Student: One arginine stands out at this site. It lies on a helix of the target, an FeS assembly protein from Spiroplasma, and the starting minibinder of 83 residues meets it with an acid and two aromatic rings.
The target sequence: MIDKNDRIQLRQIIMEHYTEPEHKGLEEDKNNSFIKYQDSPTCADEINVQIIYDHQKIEKSNFDGVTCAISGAAIDILCGQIENKTKEEALKLLTNYHAMIIGNDYDEAMLDELIAFWEINKQGNRIQCALLGADGLRHILENEVK
The starting binder: VKLKFTKEEARELTRRFQELSPEERLEIFRELDEYLEENDPKLLSFEDIAEEFAEYEPYIYPLFEHAVDFYGFDSDELRELVQ

Here is the predicted structure of the unmutated complex.
């Protein structure tokens, strides 16, 4: 299992998802596809996040764009973890992840590979990178899917 | 190596890096890791990286981001390189 005290393992998780992402590339010509543009006002990061929703569950989640390692790995892992979840389940995951990132109490068992970011709050100016994609996914789930 | 970028320039450098093969990206990062670990990163600057890795000028911005992400370089200083 993932040991949050094994910094080599956590860095490897980030680098694997950053350099060989599983969910990079938007799916075109999809009904029930929702896309949200996210950009950072202070650096080069800009992405689109995508949810393909089948009225009960997230069928697919993808992203594309220009990222740093933190934002790219976070969104790639998040996309994989919200697939096949209901809207409510995905929002619970996103809320729990957000709590971890900002240093509040969280349920470690729900996070799996997202635990790689558990100390990001100790690098206060990295929080925005870790939340760039998550905020886009939350926007879609709260405001666009029914 | 240029140390001031528009936002669009930083994005272009990153796209070029992302167009490399995964093996090439990992090799470049391995070289950067070795350099930063051999030379106390608290004593280094973005200028030092740019000088040492001048051959990677077409993709230099991701190397600065890597130093911020994993070696404690100041993200506010990186933001100041982007206009």
């Amino acid at each position: 299992m993932i040991d949050k005290n094994d910094r080599i393992q956590l860095r490897q998780i980030i680098m694997e998802h950053y350099t060989e992402p599983e969910h990079k590339g938007l799916e075109e010509d999809k009904n029930n596809s929702f896309i949200k543009y996210q950009d950072s006002p202070t650096c080069a990061d800009e992405i689109n996040v995508q949810i393909i929703y089948d009225h009960q569950k997230i069928e697919k989640s993808n992203f594309d764009g220009v990222t740093c390692a933190i934002s790219g790995a976070a969104i790639d892992i998040l996309c994989g973890q919200i697939e096949n979840k209901t809207k409510e389940e995905a929002l619970k995951l996103l809320t729990n992840y957000h709590a971890m990132i900002i240093g509040n109490d969280y349920d470690e068992a729900m996070l799996d590979e997202l635990i790689a970011f558990w100390e990001i709050n100790k690098q206060g100016n990295r929080i925005q990178c870790a939340l760039l994609g998550a905020d886009g996914l939350r926007h879609i789930l709260e405001n666009e899917v029914k | 190596v240029k140390l001031k970028f528009t936002k669009e320039e930083a994005r272009e450098l990153t796209r070029r890096f992302q167009e490399l093969s995964p093996e090439e990206r990992l090799e470049i990062f391995r070289e950067l890791d070795e350099y930063l670990e051999e030379n106390d990163p608290k004593l280094l600057s973005f200028e030092d990286i740019a000088e040492e890795f001048a051959e990677y000028e077409p993709y230099i911005y991701p190397l600065f981001e890597h130093a911020v992400d994993f070696y404690g370089f100041d993200s506010d200083e990186l933001r100041e390189l982007v206009q």
Which residues are these?

Tutor: The arginine is the target's Arg11. The binder's Asp33 forms a salt bridge with it, Tyr71 hydrogen-bonds to it and stacks against it, and Phe70 covers it along with the target's Ile14, Met15 and Ala69. At the other end of the site, the binder's own Arg11 pairs with the target's Glu46. Structures and binding verdicts alike come from computation here; none has been measured.

Student: Start with Asp33, on the binder's helix 2, and its salt bridge to the target's Arg11. A colleague thinks the D33E design binds more poorly than the parent sequence. Is that the prediction?

Tutor: No, predicted binding is comparable, so the parent stays. Glu33 only grazes the target's Arg11. The charge is unchanged, and the looser contact seems to cost little.

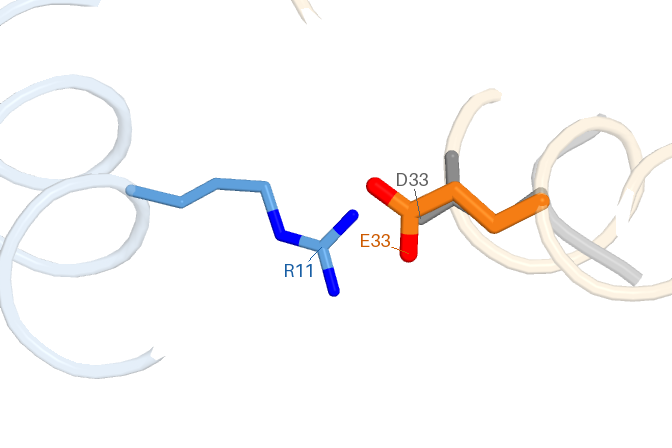
D33E beside the target's Arg11, with the old side chain in gray, the new one in orange and the target residue in blue. Throughout, dashed lines are the polar contacts of just the one model drawn; only those that persist from model to model count as bonds in the text.

Student: Asp69 sits on helix 4, against the target's Ile70 and in a salt bridge with its Arg126. Is predicted binding higher or lower after D69E?

Tutor: Neither; it is essentially the same, and the parent is kept. Glu69 reaches the backbone of the target's Ala69 with a hydrogen bond, touches Ala69 and Ile70, and hydrogen-bonds to Arg126 through its own backbone. Keeping an acid probably explains the tolerance.

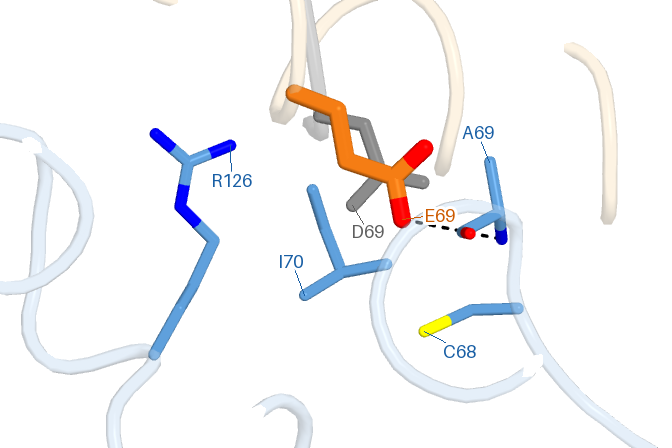
D69E with the target's Cys68, Ala69, Ile70 and Arg126.

Student: Lys7, on helix 1, hydrogen-bonds to the backbone of the target's Ser40 and lies against Ala44. Into which bin does K7L fall: stronger binder, weaker binder or no change?

Tutor: No change, by the prediction, and the parent stands. Leu7 loses the hydrogen bond but still rests on Ala44. A greasy side chain suits that small nonpolar neighbor, which may offset the loss.

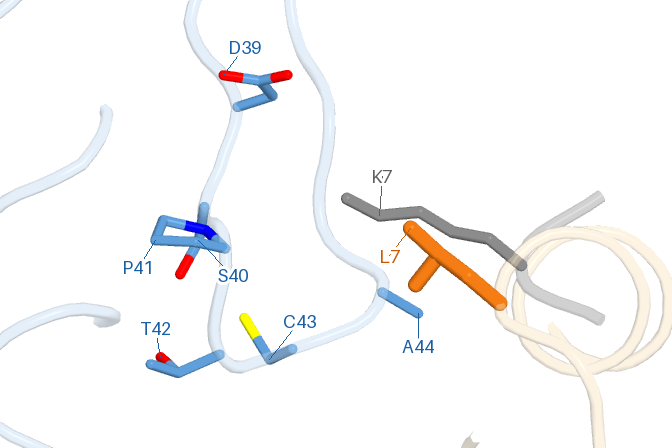
K7L near the target's Ser40, Cys43 and Ala44.

Student: Next is Phe70 on helix 4, which covers the target's Arg11, Ile14, Met15 and Ala69. Does F70M improve the predicted affinity?

Tutor: No, affinity is predicted to drop, so this substitution is not carried forward. Met70 keeps Arg11 and Ile14 but loses Met15 and Ala69. Asp33 also loses its salt bridge to the target's Arg11, and Tyr71 its stacking there. Methionine has no aromatic ring, and probably fills this spot less well.

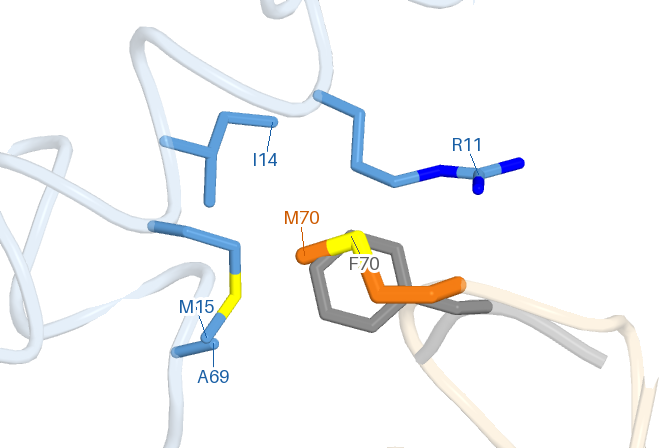
F70M among the target's Arg11, Ile14, Met15 and Ala69.

Student: Back to Asp69, with its salt bridge to the target's Arg126. My colleague expects D69Y to bind more weakly than the parent sequence. Do the predictions agree?

Tutor: They do: weaker binding is predicted, and the parent remains. Tyr69 actually touches more of the target, namely Cys68, Ala69, Ile70 and Arg126. It has no negative charge to offer that arginine, though, which is a likely reason for the loss. The contacts of Asp33 and Tyr71 with the target's Arg11 weaken too.

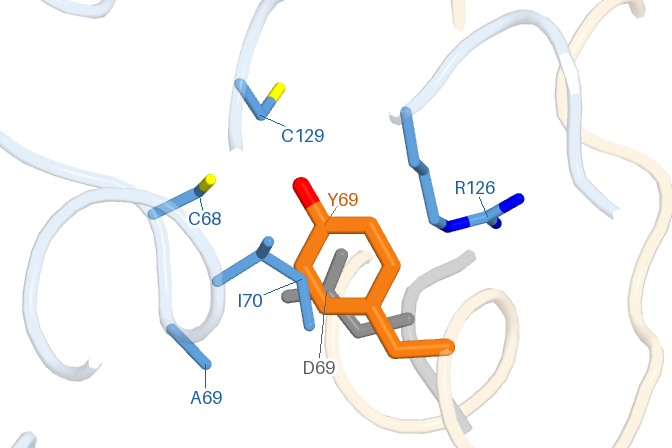
D69Y with the target's Cys68, Ala69, Ile70 and Arg126.

Student: The binder's own Arg11, on helix 1, makes a salt bridge with the target's Glu46, hydrogen-bonds to the backbone of Ala44, and lies along Ala44 and Val66. After R11A, is predicted binding higher or lower?

Tutor: Lower, and the parent is retained. Ala11 makes only slight contact with the target's Ala44 and Val66. The simplest reading is that alanine is too short and uncharged to replace the pairing with Glu46.

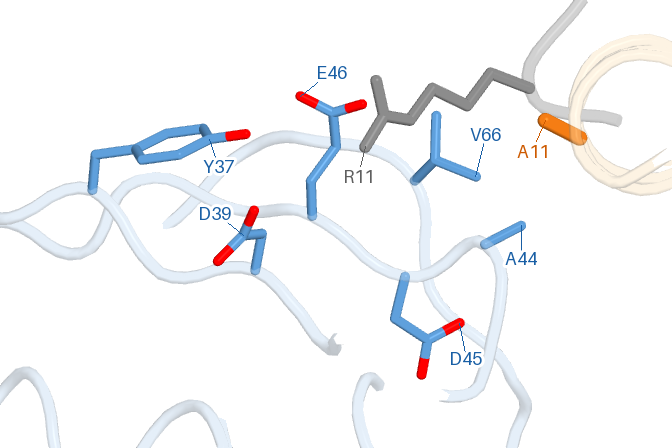
R11A near the target's Ala44, Glu46 and Val66.

Student: Asp69 again, this time exchanged for the largest aromatic residue. Sort D69W: stronger, weaker or no change?

Tutor: Weaker, according to the prediction, so the parent is unchanged. Trp69 lies against the target's Cys68, Ile70 and Arg126, while Tyr71 loses its stacking on the target's Arg11. As with tyrosine, added surface doesn't seem to repay the lost charge.

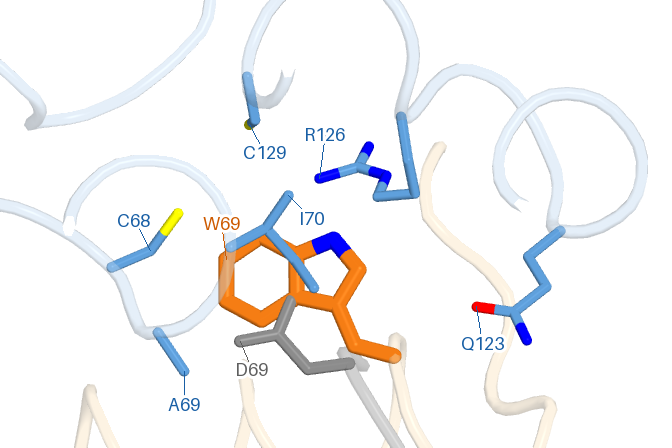
D69W with the target's Cys68, Ile70 and Arg126.

Student: And a plain greasy side chain in place of Asp69 and its salt bridge? Does D69L improve the predicted affinity?

Tutor: No, affinity is predicted to fall, and the parent holds. Leu69 keeps only the contact with the target's Ile70. It cannot pair with Arg126, which fits the idea that an acid is wanted here, although contacts of Asp33 and Tyr71 with the target's Arg11 are lost as well.

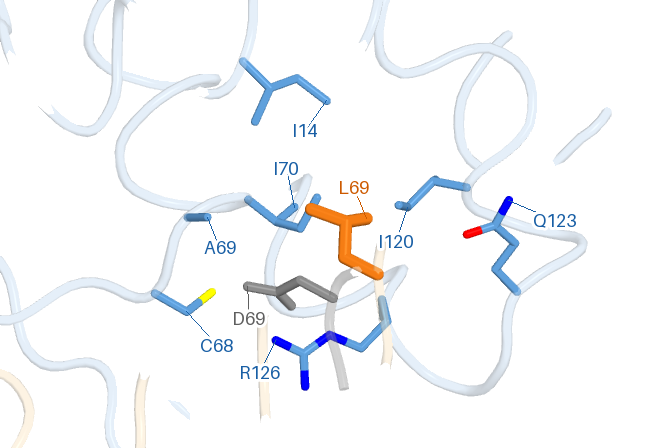
D69L near the target's Ile70 and Arg126.

Student: Glu65, on helix 4, touches the target's Cys68 and sits close to Asp45, a residue of like charge. My colleague thinks E65D binds more poorly than the parent. Is that what is predicted?

Tutor: No, it is predicted to bind more strongly, and E65D joins the parent sequence. Asp65 makes the same listed contacts, including the uneasy one with the target's Asp45, so they don't explain the gain. Its shorter side chain may simply fit better.

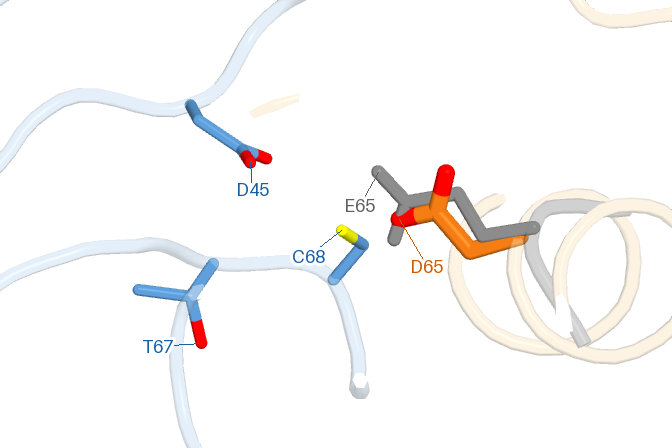
E65D near the target's Asp45 and Cys68.

Student: Asp65 still faces the target's Asp45 and touches Cys68. If D65Q removes the like charge, is predicted binding higher or lower?

Tutor: Lower, so Asp65 stays. Gln65 keeps Cys68 and no longer opposes Asp45, yet that relief brings no predicted benefit. The negative charge may help in some way that these contacts don't show. Asp69 also loses its contact with the target's Ile70.

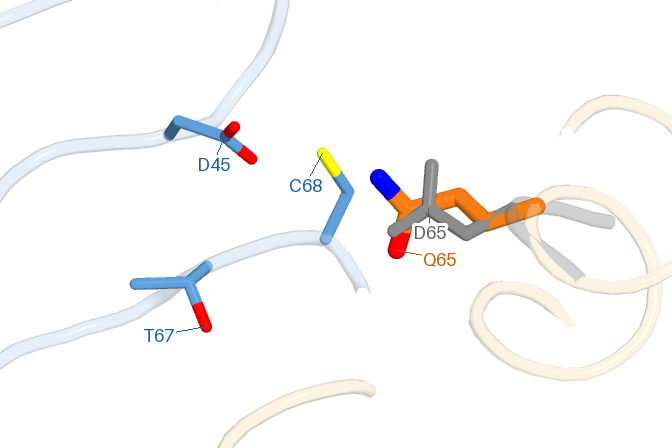
D65Q near the target's Asp45 and Cys68.

Student: Tyr71 sits in the loop after helix 4, hydrogen-bonded to the target's Arg11 and stacked on it. Where does Y71L belong: stronger, weaker or no change?

Tutor: Weaker, and by a large predicted margin; the parent keeps its tyrosine. Leu71 scarcely meets the target's Arg11. Leucine has neither the hydroxyl for a hydrogen bond nor a ring to lay against the arginine, which probably accounts for much of the drop.

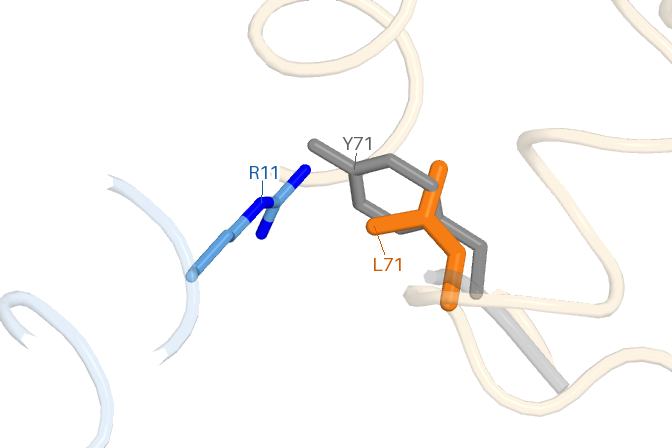
Y71L beside the target's Arg11.

Student: Pro22, on helix 2, rests against the target's Glu20. Does P22A improve the predicted affinity?

Tutor: Yes, affinity is predicted to improve, and P22A is carried forward alongside E65D. Ala22 makes the same contact with Glu20, so the contacts leave this gain unexplained.

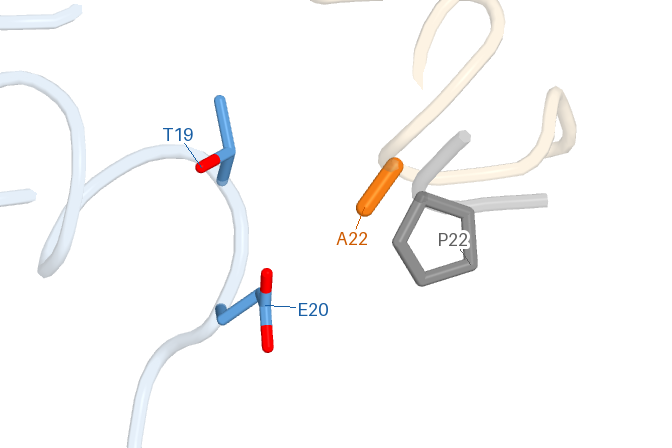
P22A near the target's Thr19 and Glu20.

Student: Arg79, on helix 5, lies against the target's Thr42. My colleague thinks that reversing its charge with R79E makes a poorer binder than the parent. Is that the prediction?

Tutor: No, predicted binding is comparable, and the parent is left as it is. Glu79 still rests on Thr42, though Lys7 loses its contact with the target's Ala44. Threonine is uncharged, so it may have little preference between the two.

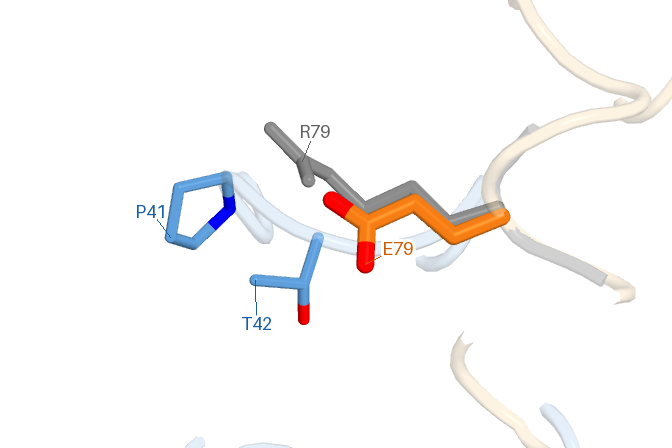
R79E near the target's Pro41 and Thr42.

Student: Arg25, on helix 2, hydrogen-bonds to the backbone of the target's Thr19. Is predicted binding higher or lower after R25Q?

Tutor: Higher, and R25Q enters the parent sequence. Gln25 gives up that hydrogen bond and lies against Thr19 instead. Meanwhile the binder's Gln18 gains contact with the target's Tyr18 and hydrogen bonds to Thr67, at both its backbone and its side chain. Those new contacts may be part of the reason.

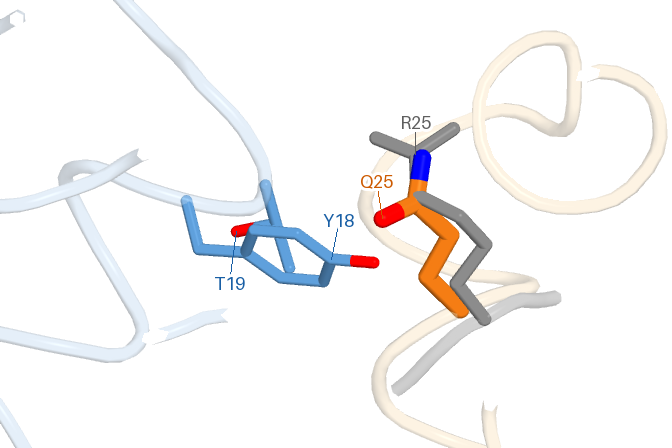
R25Q near the target's Tyr18 and Thr19.

Student: In this updated parent, Asp69 has its salt bridge to the target's Arg126, a hydrogen bond to the backbone of Ala69, and contact with Ile70. Which bin suits D69W now?

Tutor: Weaker binder, this time by a large predicted margin, so Asp69 is kept. Trp69 touches the target's Ile70, Ile120 and Gln123 but no longer Arg126. Asp65 and Val68 lose contacts too. The missing charge is again the likeliest cause.

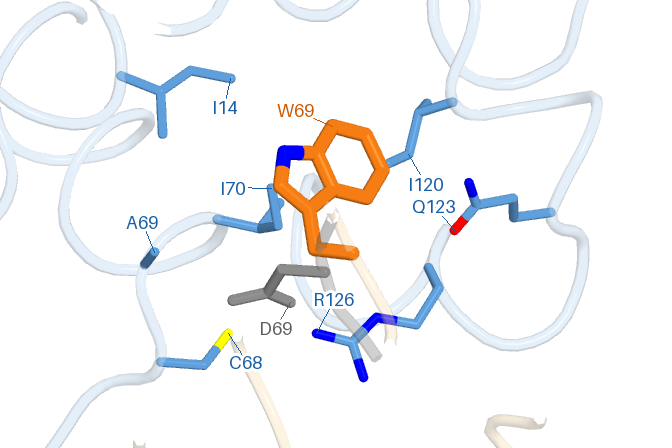
D69W in the updated parent, with the target's Ile70, Ile120, Gln123 and Arg126.

Student: Tyr61, on helix 4, lies against the target's Ala44. Does Y61Q improve the predicted affinity?

Tutor: No, affinity is predicted to drop, and the parent stays. Gln61 has no lasting contact with the target. A polar side chain without a ring probably suits Ala44 less well, though Gln18 and Asp69 each lose a contact as well.

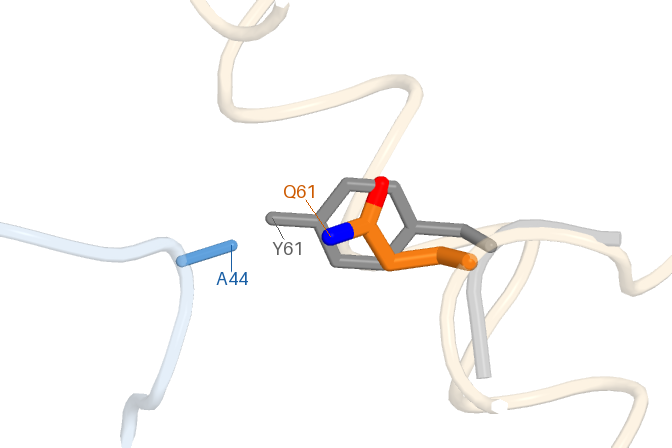
Y61Q near the target's Ala44.

Student: Asp76, on helix 5, only brushes the target's Asn125. My colleague expects D76S to bind more weakly than the parent. Does it, by the prediction?

Tutor: No, the two are predicted to be about equal, so the parent is unchanged. Ser76 has no steady contact with the target. There was little to lose.

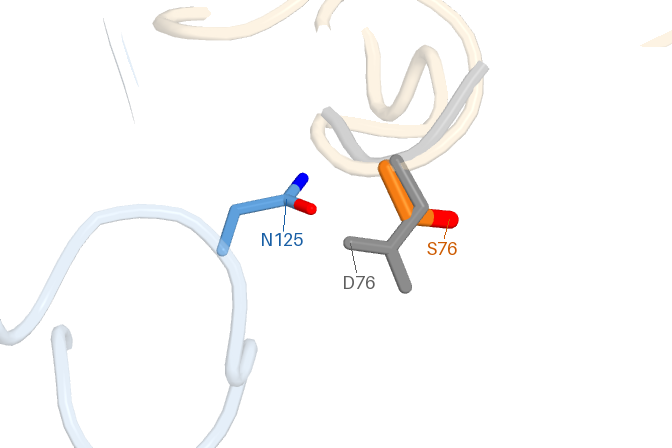
D76S near the target's Asn125.

Student: Leu26, on helix 2, covers part of the target's Thr19. Is predicted binding higher or lower after L26Y?

Tutor: Neither; it is much the same, and Leu26 stays. Tyr26 adds hydrogen bonds to the target's Thr19 and Glu20, but Lys7, Ala22 and Arg79 each lose a contact. Gains and losses may roughly cancel.

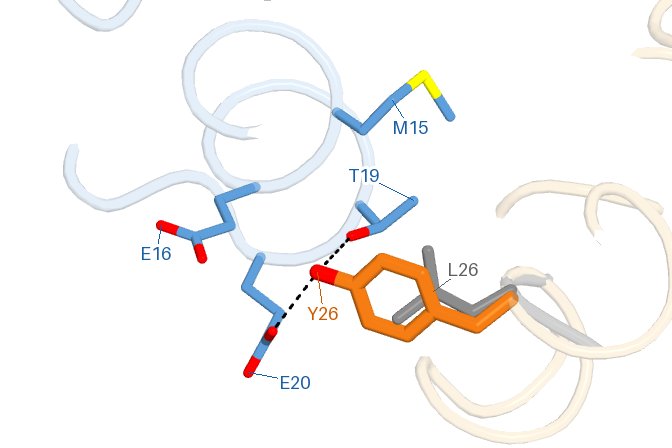
L26Y near the target's Thr19 and Glu20.

Student: Gln18, on helix 1, touches the target's Tyr18 and hydrogen-bonds to Thr67. Sort Q18R: stronger, weaker or no change?

Tutor: No change is predicted, and the parent keeps Gln18. Arg18 stays against the target's Tyr18 and hydrogen-bonds to its backbone, but gives up Thr67. One set of polar contacts seems to stand in for the other.

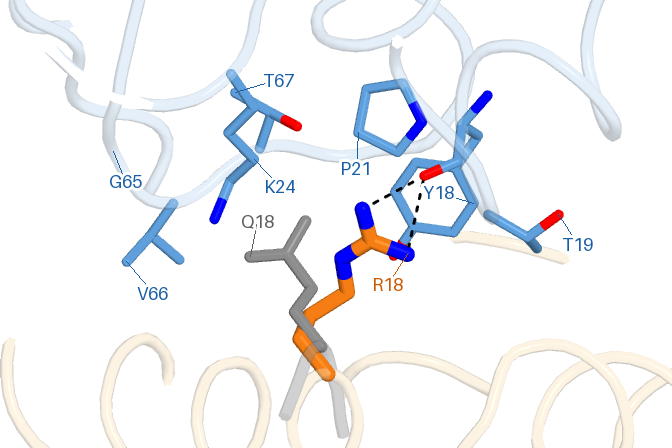
Q18R near the target's Tyr18 and Thr67.

Student: Which design does that leave as the overall best?

Tutor: The parent carrying P22A/R25Q/E65D, predicted to bind far better than the starting sequence.
The final binder: VKLKFTKEEARELTRRFQELSAEEQLEIFRELDEYLEENDPKLLSFEDIAEEFAEYEPYIYPLFDHAVDFYGFDSDELRELVQ

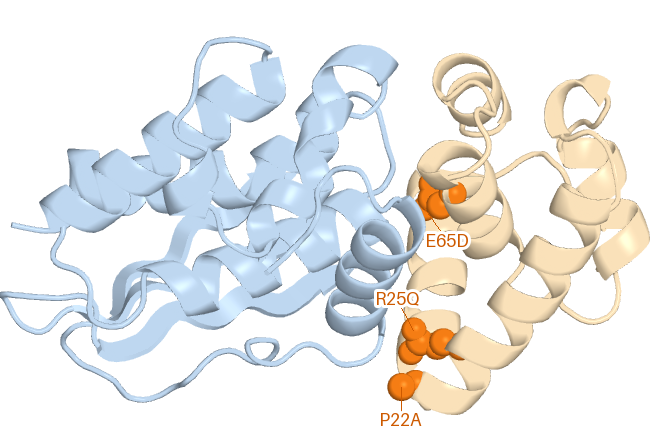
The whole final complex, with the target in pale blue, the binder in pale orange and the side chains that differ from the start as orange spheres.

Student: So what does this target want from a binder?

Tutor: The predictions favor an aromatic grip on the target's Arg11. Tyrosine at binder position 71 matters most clearly, since leucine there is costly, and phenylalanine at 70 is preferred to methionine. Position 69 wants an acid near the target's Arg126: aspartate and glutamate rank alike, while tyrosine, tryptophan and leucine all rank lower, however much surface they cover. Position 11 wants a long, positive side chain for the target's Glu46; alanine is a poor stand-in. Position 61 favors tyrosine over glutamine against Ala44.

Student: And the less obvious positions?

Tutor: At 65, aspartate is favored over both glutamate and glutamine, even with the target's Asp45 nearby, so removing a like charge is not automatically a gain. Alanine at 22 and glutamine at 25 are favored over proline and arginine, for reasons the contacts explain only partly or not at all. Positions 7, 18, 26, 33, 76 and 79 tolerated the one substitution tried at each, which doesn't show that they would accept anything. Above all, avoid trading the acid at 69 or the ring at 71 for greasy bulk. Several weaker designs also lost contacts elsewhere, so these reasons remain inferences, and whether any of the designs really binds is unknown.